An antibody Fv against the TIR domain of human single Ig IL-1-related receptor

The surface that this antibody covered on the TIR domain of human single Ig IL-1-related receptor was mostly helical, with loops contributing a few residues. It mixed leucines with charged side chains and histidines, offering both nonpolar patches and hydrogen-bonding partners. All structures and binding effects described here came from computation rather than measurement.

The target sequence was: KLYDAYVSYSDCPEDRKFVNFILKPQLERRRGYKLFLDDRDLLPRAEPSADLLVNLSRCRRLIVVLSDAFLSRAWCSHSFREGLCRLLELTRRPIFITFEGQRRDPAHPALRLLRQHRHLVTLLLWRPGSVTPSSDFWKEVQLAL

The starting Fv, numbered sequentially along each chain, was: VH: QVQLQESGPGLVKPSETLSLTCTVSGFSISDQFLHWVRQAPGKGLEWLGVIADEDLGSYNTPFTSRLTISVDTSKNQFSLKLSSVTAADTAVYYCARSDDLAFEHWGQGTLVTVSS VL: EIVLTQSPDFQSVTPKEKVTITCRASQSVINYLHWYQQKPDQSPKLLIKHASTLVSGIPSRFSGSGSGTDFTLTINSLEAEDAATYYCQQTVLAPRTFGQGTKLEIK

Predicted complex (target, then binder):
Amino acid sequence: KLYDAYVSYSDCPEDRKFVNFILKPQLERRRGYKLFLDDRDLLPRAEPSADLLVNLSRCRRLIVVLSDAFLSRAWCSHSFREGLCRLLELTRRPIFITFEGQRRDPAHPALRLLRQHRHLVTLLLWRPGSVTPSSDFWKEVQLAL
Amino acid sequence: QVQLQESGPGLVKPSETLSLTCTVSGFSISDQFLHWVRQAPGKGLEWLGVIADEDLGSYNTPFTSRLTISVDTSKNQFSLKLSSVTAADTAVYYCARSDDLAFEHWGQGTLVTVSS
Amino acid sequence: EIVLTQSPDFQSVTPKEKVTITCRASQSVINYLHWYQQKPDQSPKLLIKHASTLVSGIPSRFSGSGSGTDFTLTINSLEAEDAATYYCQQTVLAPRTFGQGTKLEIK
């Protein structure tokens, strides 16, 4: 495997800042992981492209940055369920990062679905205090990887 | 010791619902990928759909309006219902479990004939 | 939908000869291509997974090769018990699809 994790995130400015200025430095520089970053193909999706499948196969794990912006672009009730089923075939126990400070809809159908299937995925919660390198969030990410 | 076995009626009338059950042993179905595949007499294999958990599945496109795959974890069973059947649905039906995308375990198959 | 075309459709083969079956995909399946053997009135049996990985318990005379769109199943030194229909299958995209099959018979 060439990478420790594939990171799926939206190309909105906030998500790009989170990935490039928080997630990547903390995992790569401080903890020695190698990340493949992709803001083009949002996962889960029912029919991933061939290029996505090649790149995903080079990664040990999958991280999805499941922000409100991500959900607004990725969510379709039928497509998300089929995409999750497909994703679970391709990578066991995908890691979904959710955000406490985003109060858009804690009862969102995608979040309910992920909680319903918690034995198949890893759900991590980003809180304002998680930016601190010693916070429990980073311990949970490392355990998941 | 992994085993899958299909069961259900061998004869179904046109326009009715074909209903099959796959009983599994040697593993728990709660975190497995379980498929239905059929084979019309003298023909090749046709994938119908997959289920991973109660609400997680995907169906082959021509069947999305007629097909339901469901799981009963307490009985270690999963099932297929295909509504509005015609003679074109006559086939041997297989249940299967995939591991790393490959279908490593198959049931014995059960022939279902759609006829008046 | 990805179409898999096998060649030949049928082959009559002398025991101990080498047999080659091909599978061509309408678009890249990377290495998500699997080979199955099916004898009359039996369910399919997995032989090769991910293009080239021999499944545990399958005789070493079976091998697989290829990637992308062109794949080959090889049987070195055919035995009588290998008379069967062989299918390739792709699992890169839904719907999962199978080739039309290659029937092998013993001369």

At the outset, heavy F33 lay against target L88 and E89, while heavy D53 hydrogen-bonded to target H117 and H119. The backbones of light T91 and V92 bonded to target R86, and light R96 formed a salt bridge with target E89. Each variant was compared with its parent sequence, the best design up to that point.

For the variant with heavy L56->I and light A94->T, the predicted strength of binding persisted. In CDR-H2, isoleucine kept the leucine's contacts with target L84, L113 and H117 and added C85. In CDR-L3, threonine only grazed target E47, as alanine had. The extra contact brought no evident advantage, and the parent sequence stayed.

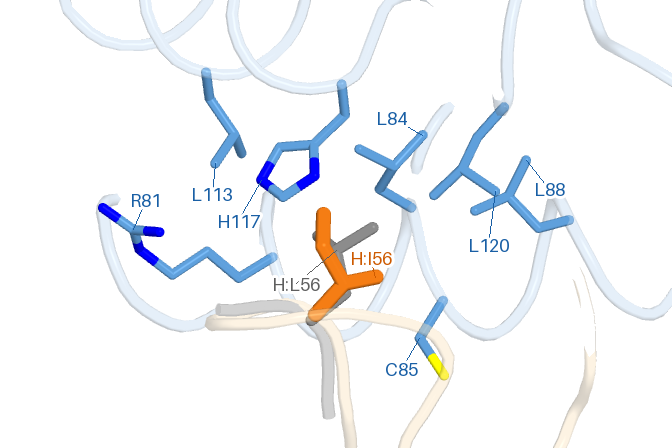
Heavy L56->I is shown with target L84, C85, L113 and H117, with the old side chain gray, the new one orange and the target residues blue. Dashes in these pictures mark polar contacts in a single prediction; the description keeps to bonds found in a majority of the models.

The model suggested that heavy S30->W with heavy D31->W left affinity lower than before. In CDR-H1, position 30 went from having no stable contact to resting on target H119, and position 31 extended its reach from target L120 to R93 and H119. Heavy L56 also met target R81. These added contacts did not explain the decline, and both mutations were dropped.

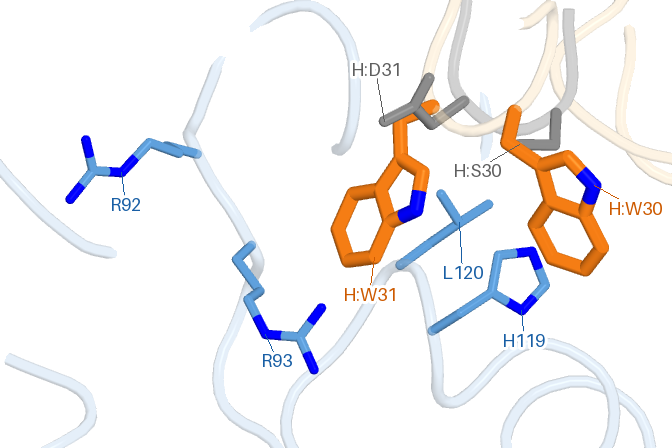
Heavy S30->W and D31->W are shown with target R92, R93, H119 and L120.

Against the target, the heavy F33->N form was predicted to perform worse than the parent sequence. The smaller, polar asparagine in CDR-H1 still met target E89 but lost L88. Light T91 and V92 also lost their backbone bonds to target R86. Heavy S58 bonded to that arginine instead, and heavy L56 and L101 reached target R81 and L90, respectively, apparently without making up the loss. Phenylalanine was kept.

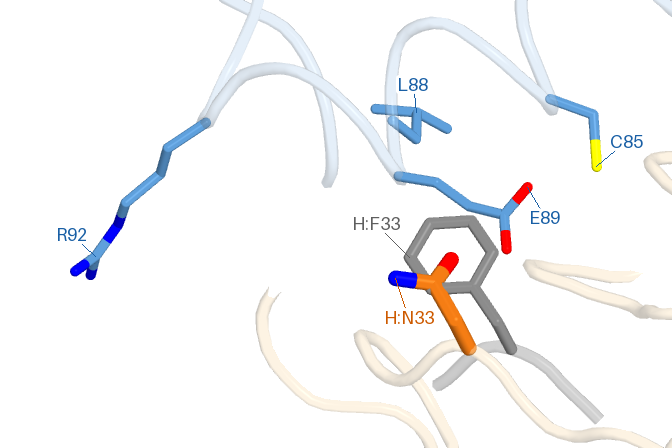
Heavy F33->N is shown with target C85, L88, E89 and R92.

According to the prediction, heavy F33->E made the binder far worse at holding the target. The Fv could not be placed reliably, so its new contacts were unknown. Replacing the ring that had covered target L88 and E89 with a carboxylate plausibly cost nonpolar contact and repelled that glutamate. The mutation was discarded.

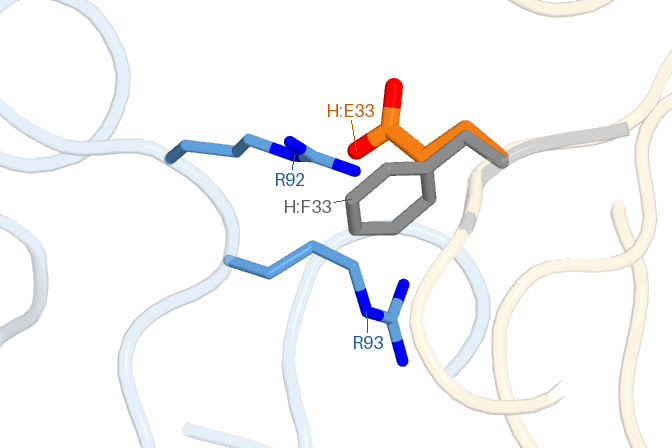
Heavy F33->E is shown with target R92 and R93, with the old binder overlaid on the new pose.

The next variant combined heavy L56->I and S58->A with light L93->S and A94->T, which improved modelled binding. Heavy I56 exchanged target L84 for C85, and heavy A58 lay against target E82 as serine had. Light S93 gave up the leucine's contact with target E47 and only brushed R86, while light T94 remained marginal. Since the mutations at heavy 56 and light 94 had been neutral as a pair, the gain probably involved the others, alone or in combination with them. This variant became the parent sequence.

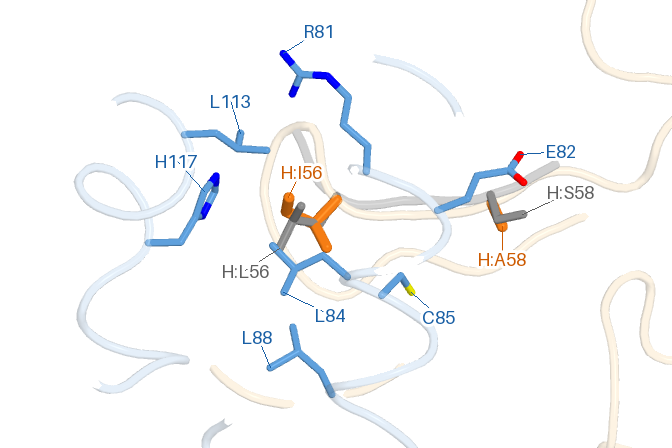
Heavy L56->I and S58->A are shown with target E82, L84, C85, L113 and H117.

For the heavy D55->G variant, the computed strength of binding grew. Aspartate had scarcely reached target R81, whereas glycine formed a backbone hydrogen bond to it, and neighbouring heavy I56 picked up target L84. Glycine's conformational freedom may have helped CDR-H2 settle against the helix in this setting. The mutation was carried forward.

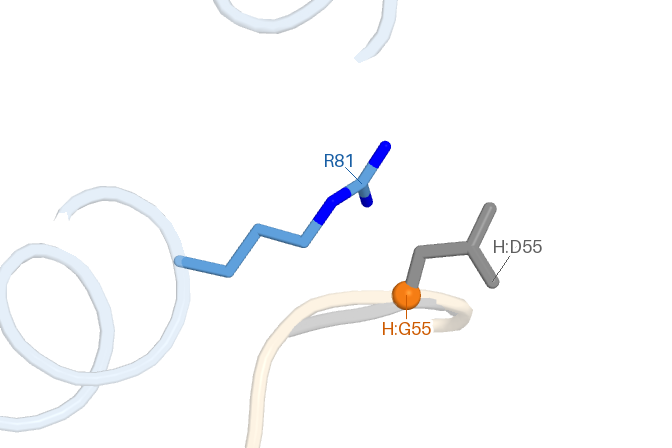
Heavy D55->G is shown with target R81.

The model suggested that heavy V50->I with heavy A58->N lowered affinity. Valine had only skimmed target C85, while isoleucine pressed against both C85 and E89. Asparagine kept the contact with target E82 and bonded to its backbone. However, heavy E54 lost a backbone bond to target H117, and heavy I56 lost target L84. The larger side chains may have displaced the rest of CDR-H2, and neither was retained.

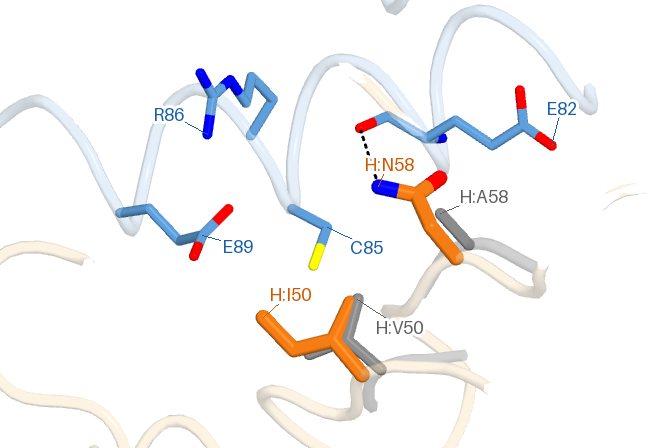
Heavy V50->I and A58->N are shown with target E82, C85, R86 and E89.

The form carrying heavy G55->D and light P95->R was predicted to perform slightly better than the parent sequence. The restored aspartate kept the backbone bond to target R81, so that bond did not require glycine. Light R95 only grazed target E47, where proline had made no lasting contact, but light S93 now hydrogen-bonded to target E47 and light T94 to the backbone of target A46. Replacing proline perhaps let CDR-L3 adjust, although this mutation was never tested alone. The pair entered the parent sequence.

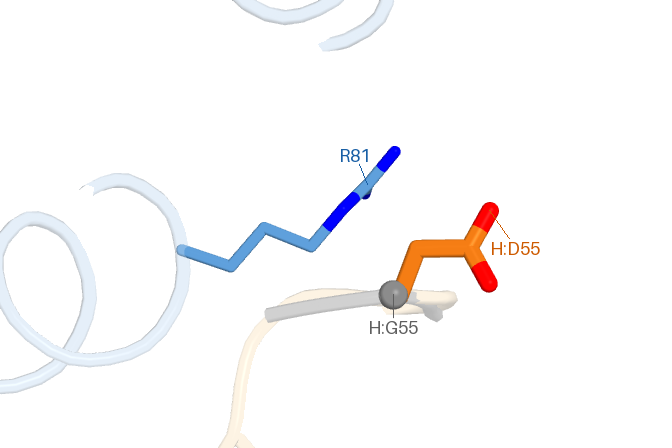
Heavy G55->D is shown with target R81.

According to the prediction, heavy D31->V with light T94->N made the binder no better or worse at holding the target. Valine rested on target L120 just as aspartate had. Asparagine preserved the threonine's hydrogen bonds to target A46 and E47 and added contact with R86. With the existing interactions reproduced, little seemed to have changed, and the parent sequence stood.

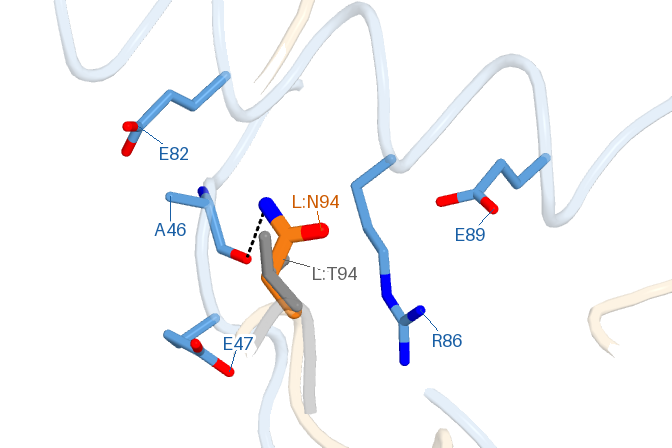
Light T94->N is shown with target A46, E47 and R86.

Next came heavy L101->F, which tended to leave modelled binding alone. In CDR-H3, leucine had touched target E89, and the broader ring also reached R86 and L90. Light R95 gained a salt bridge with target E82, while heavy D55 lost its backbone bond to target R81. Gains and losses may have cancelled, and leucine remained.

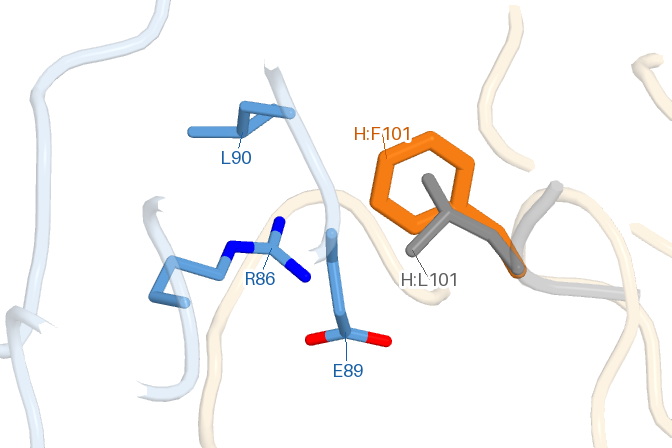
Heavy L101->F is shown with target R86, E89 and L90.

For the variant with heavy D55->G and light I30->S, the expected strength of binding shrank slightly. Glycine kept the backbone bond to target R81, but serine in CDR-L1 gave up the isoleucine's nonpolar contact with target A50 and V54. Light T94 gained a bond to target E47 and lost that to A46, light S93 released target E47, and heavy D31 left target L120. Because glycine had helped earlier, serine was the likelier cause, though this was not isolated. Neither mutation was kept.

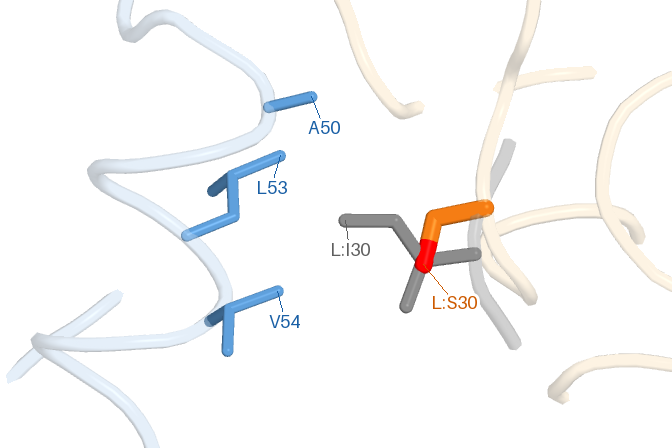
Light I30->S is shown with target A50, L53 and V54.

The model suggested that light V92->E left affinity slightly lower than before. The backbone bond to target R86 survived, and glutamate added contact with target L53. Elsewhere, heavy I56 lost target L113 and light S93 lost its bond to target E47. Those losses, or the cost of placing a charge beside a leucine, may have tipped the balance. Valine stayed.

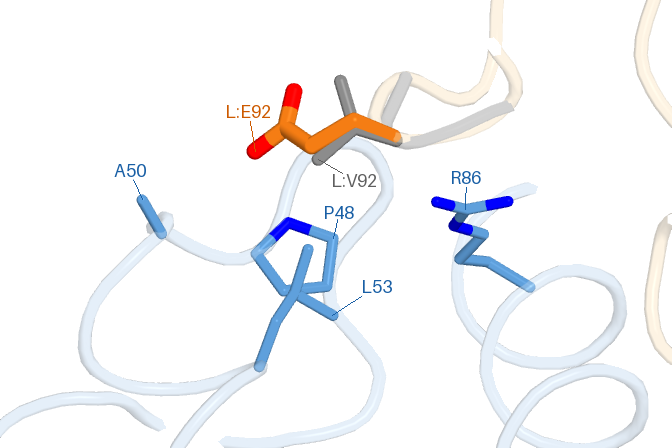
Light V92->E is shown with target P48, A50, L53 and R86.

The form combining heavy E54->S with light T91->D, S93->D and R96->Y was predicted to perform far worse than the parent sequence. The original residues had bonded to target H117, R86, E47 and E89, respectively, but no dependable arrangement emerged for the variant. Removing light R96 sacrificed its salt bridge, even as it took a like charge away from target R86, and the new aspartates may have repelled the target's glutamates. No single mutation could be blamed, and all were set aside.

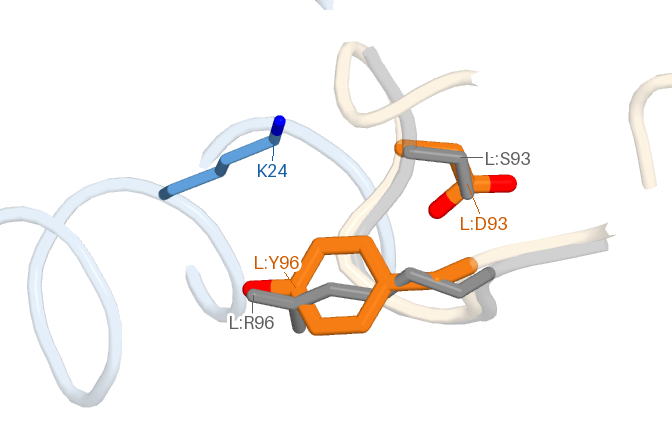
Light S93->D and R96->Y are shown with target K24, with the old binder overlaid on the new pose.

According to the prediction, heavy D31->F left the binder about as good at holding the target. The ring kept the aspartate's contact with target L120 and added H119, while heavy D55 lost its backbone bond to target R81. Extra bulk here again brought no net benefit, and the parent sequence was unchanged.

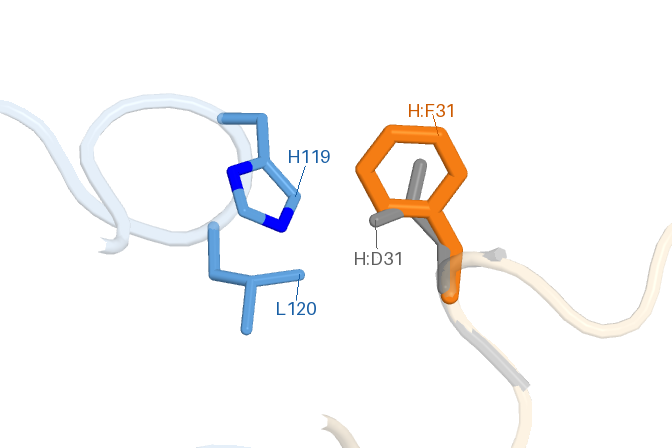
Heavy D31->F is shown with target H119 and L120.

The best design overall carried heavy L56->I and S58->A with light L93->S, A94->T and P95->R, heavy position 55 having returned to aspartate. It was predicted to bind far better than the starting Fv, through a confidently modelled interface.

Its sequence was: VH: QVQLQESGPGLVKPSETLSLTCTVSGFSISDQFLHWVRQAPGKGLEWLGVIADEDIGAYNTPFTSRLTISVDTSKNQFSLKLSSVTAADTAVYYCARSDDLAFEHWGQGTLVTVSS VL: EIVLTQSPDFQSVTPKEKVTITCRASQSVINYLHWYQQKPDQSPKLLIKHASTLVSGIPSRFSGSGSGTDFTLTINSLEAEDAATYYCQQTVSTRRTFGQGTKLEIK

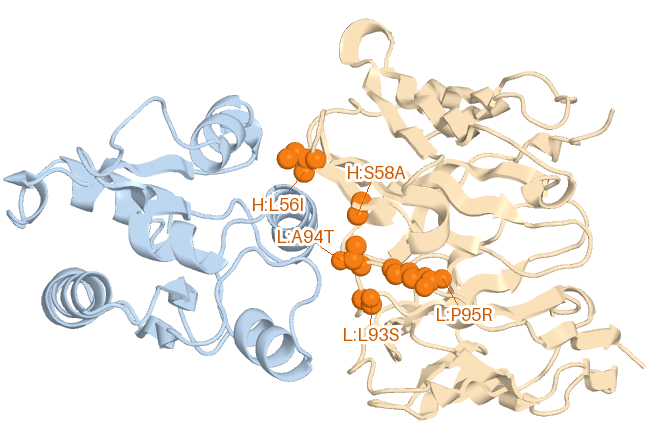
The final complex is shown with the target pale blue, the binder pale orange and the side chains that differ from the start as orange spheres.

Taken together, the predictions favored nonpolar side chains against the target's helices: an aromatic ring at heavy 33 over L88 and E89, an aliphatic residue at heavy 56 among L84, C85 and L113, and probably another at light 30 against A50 and V54. Compact residues appeared to suit heavy 50 and 58, whereas heavy 31 and 101 tolerated some substitution without gain.

The favored polar contacts ran from heavy D53 and E54 to target H117, from the backbone of heavy 55 to target R81, from the backbones of light 91 and 92 to target R86, and from light R96 to target E89. Small polar residues at light 93 and 94, followed by arginine in place of proline, suited the target loop at A46 and E47. The predictions disfavored a polar or acidic residue at heavy 33, paired tryptophans at heavy 30 and 31, and added acidity in CDR-L3, especially in the combination that also removed light R96.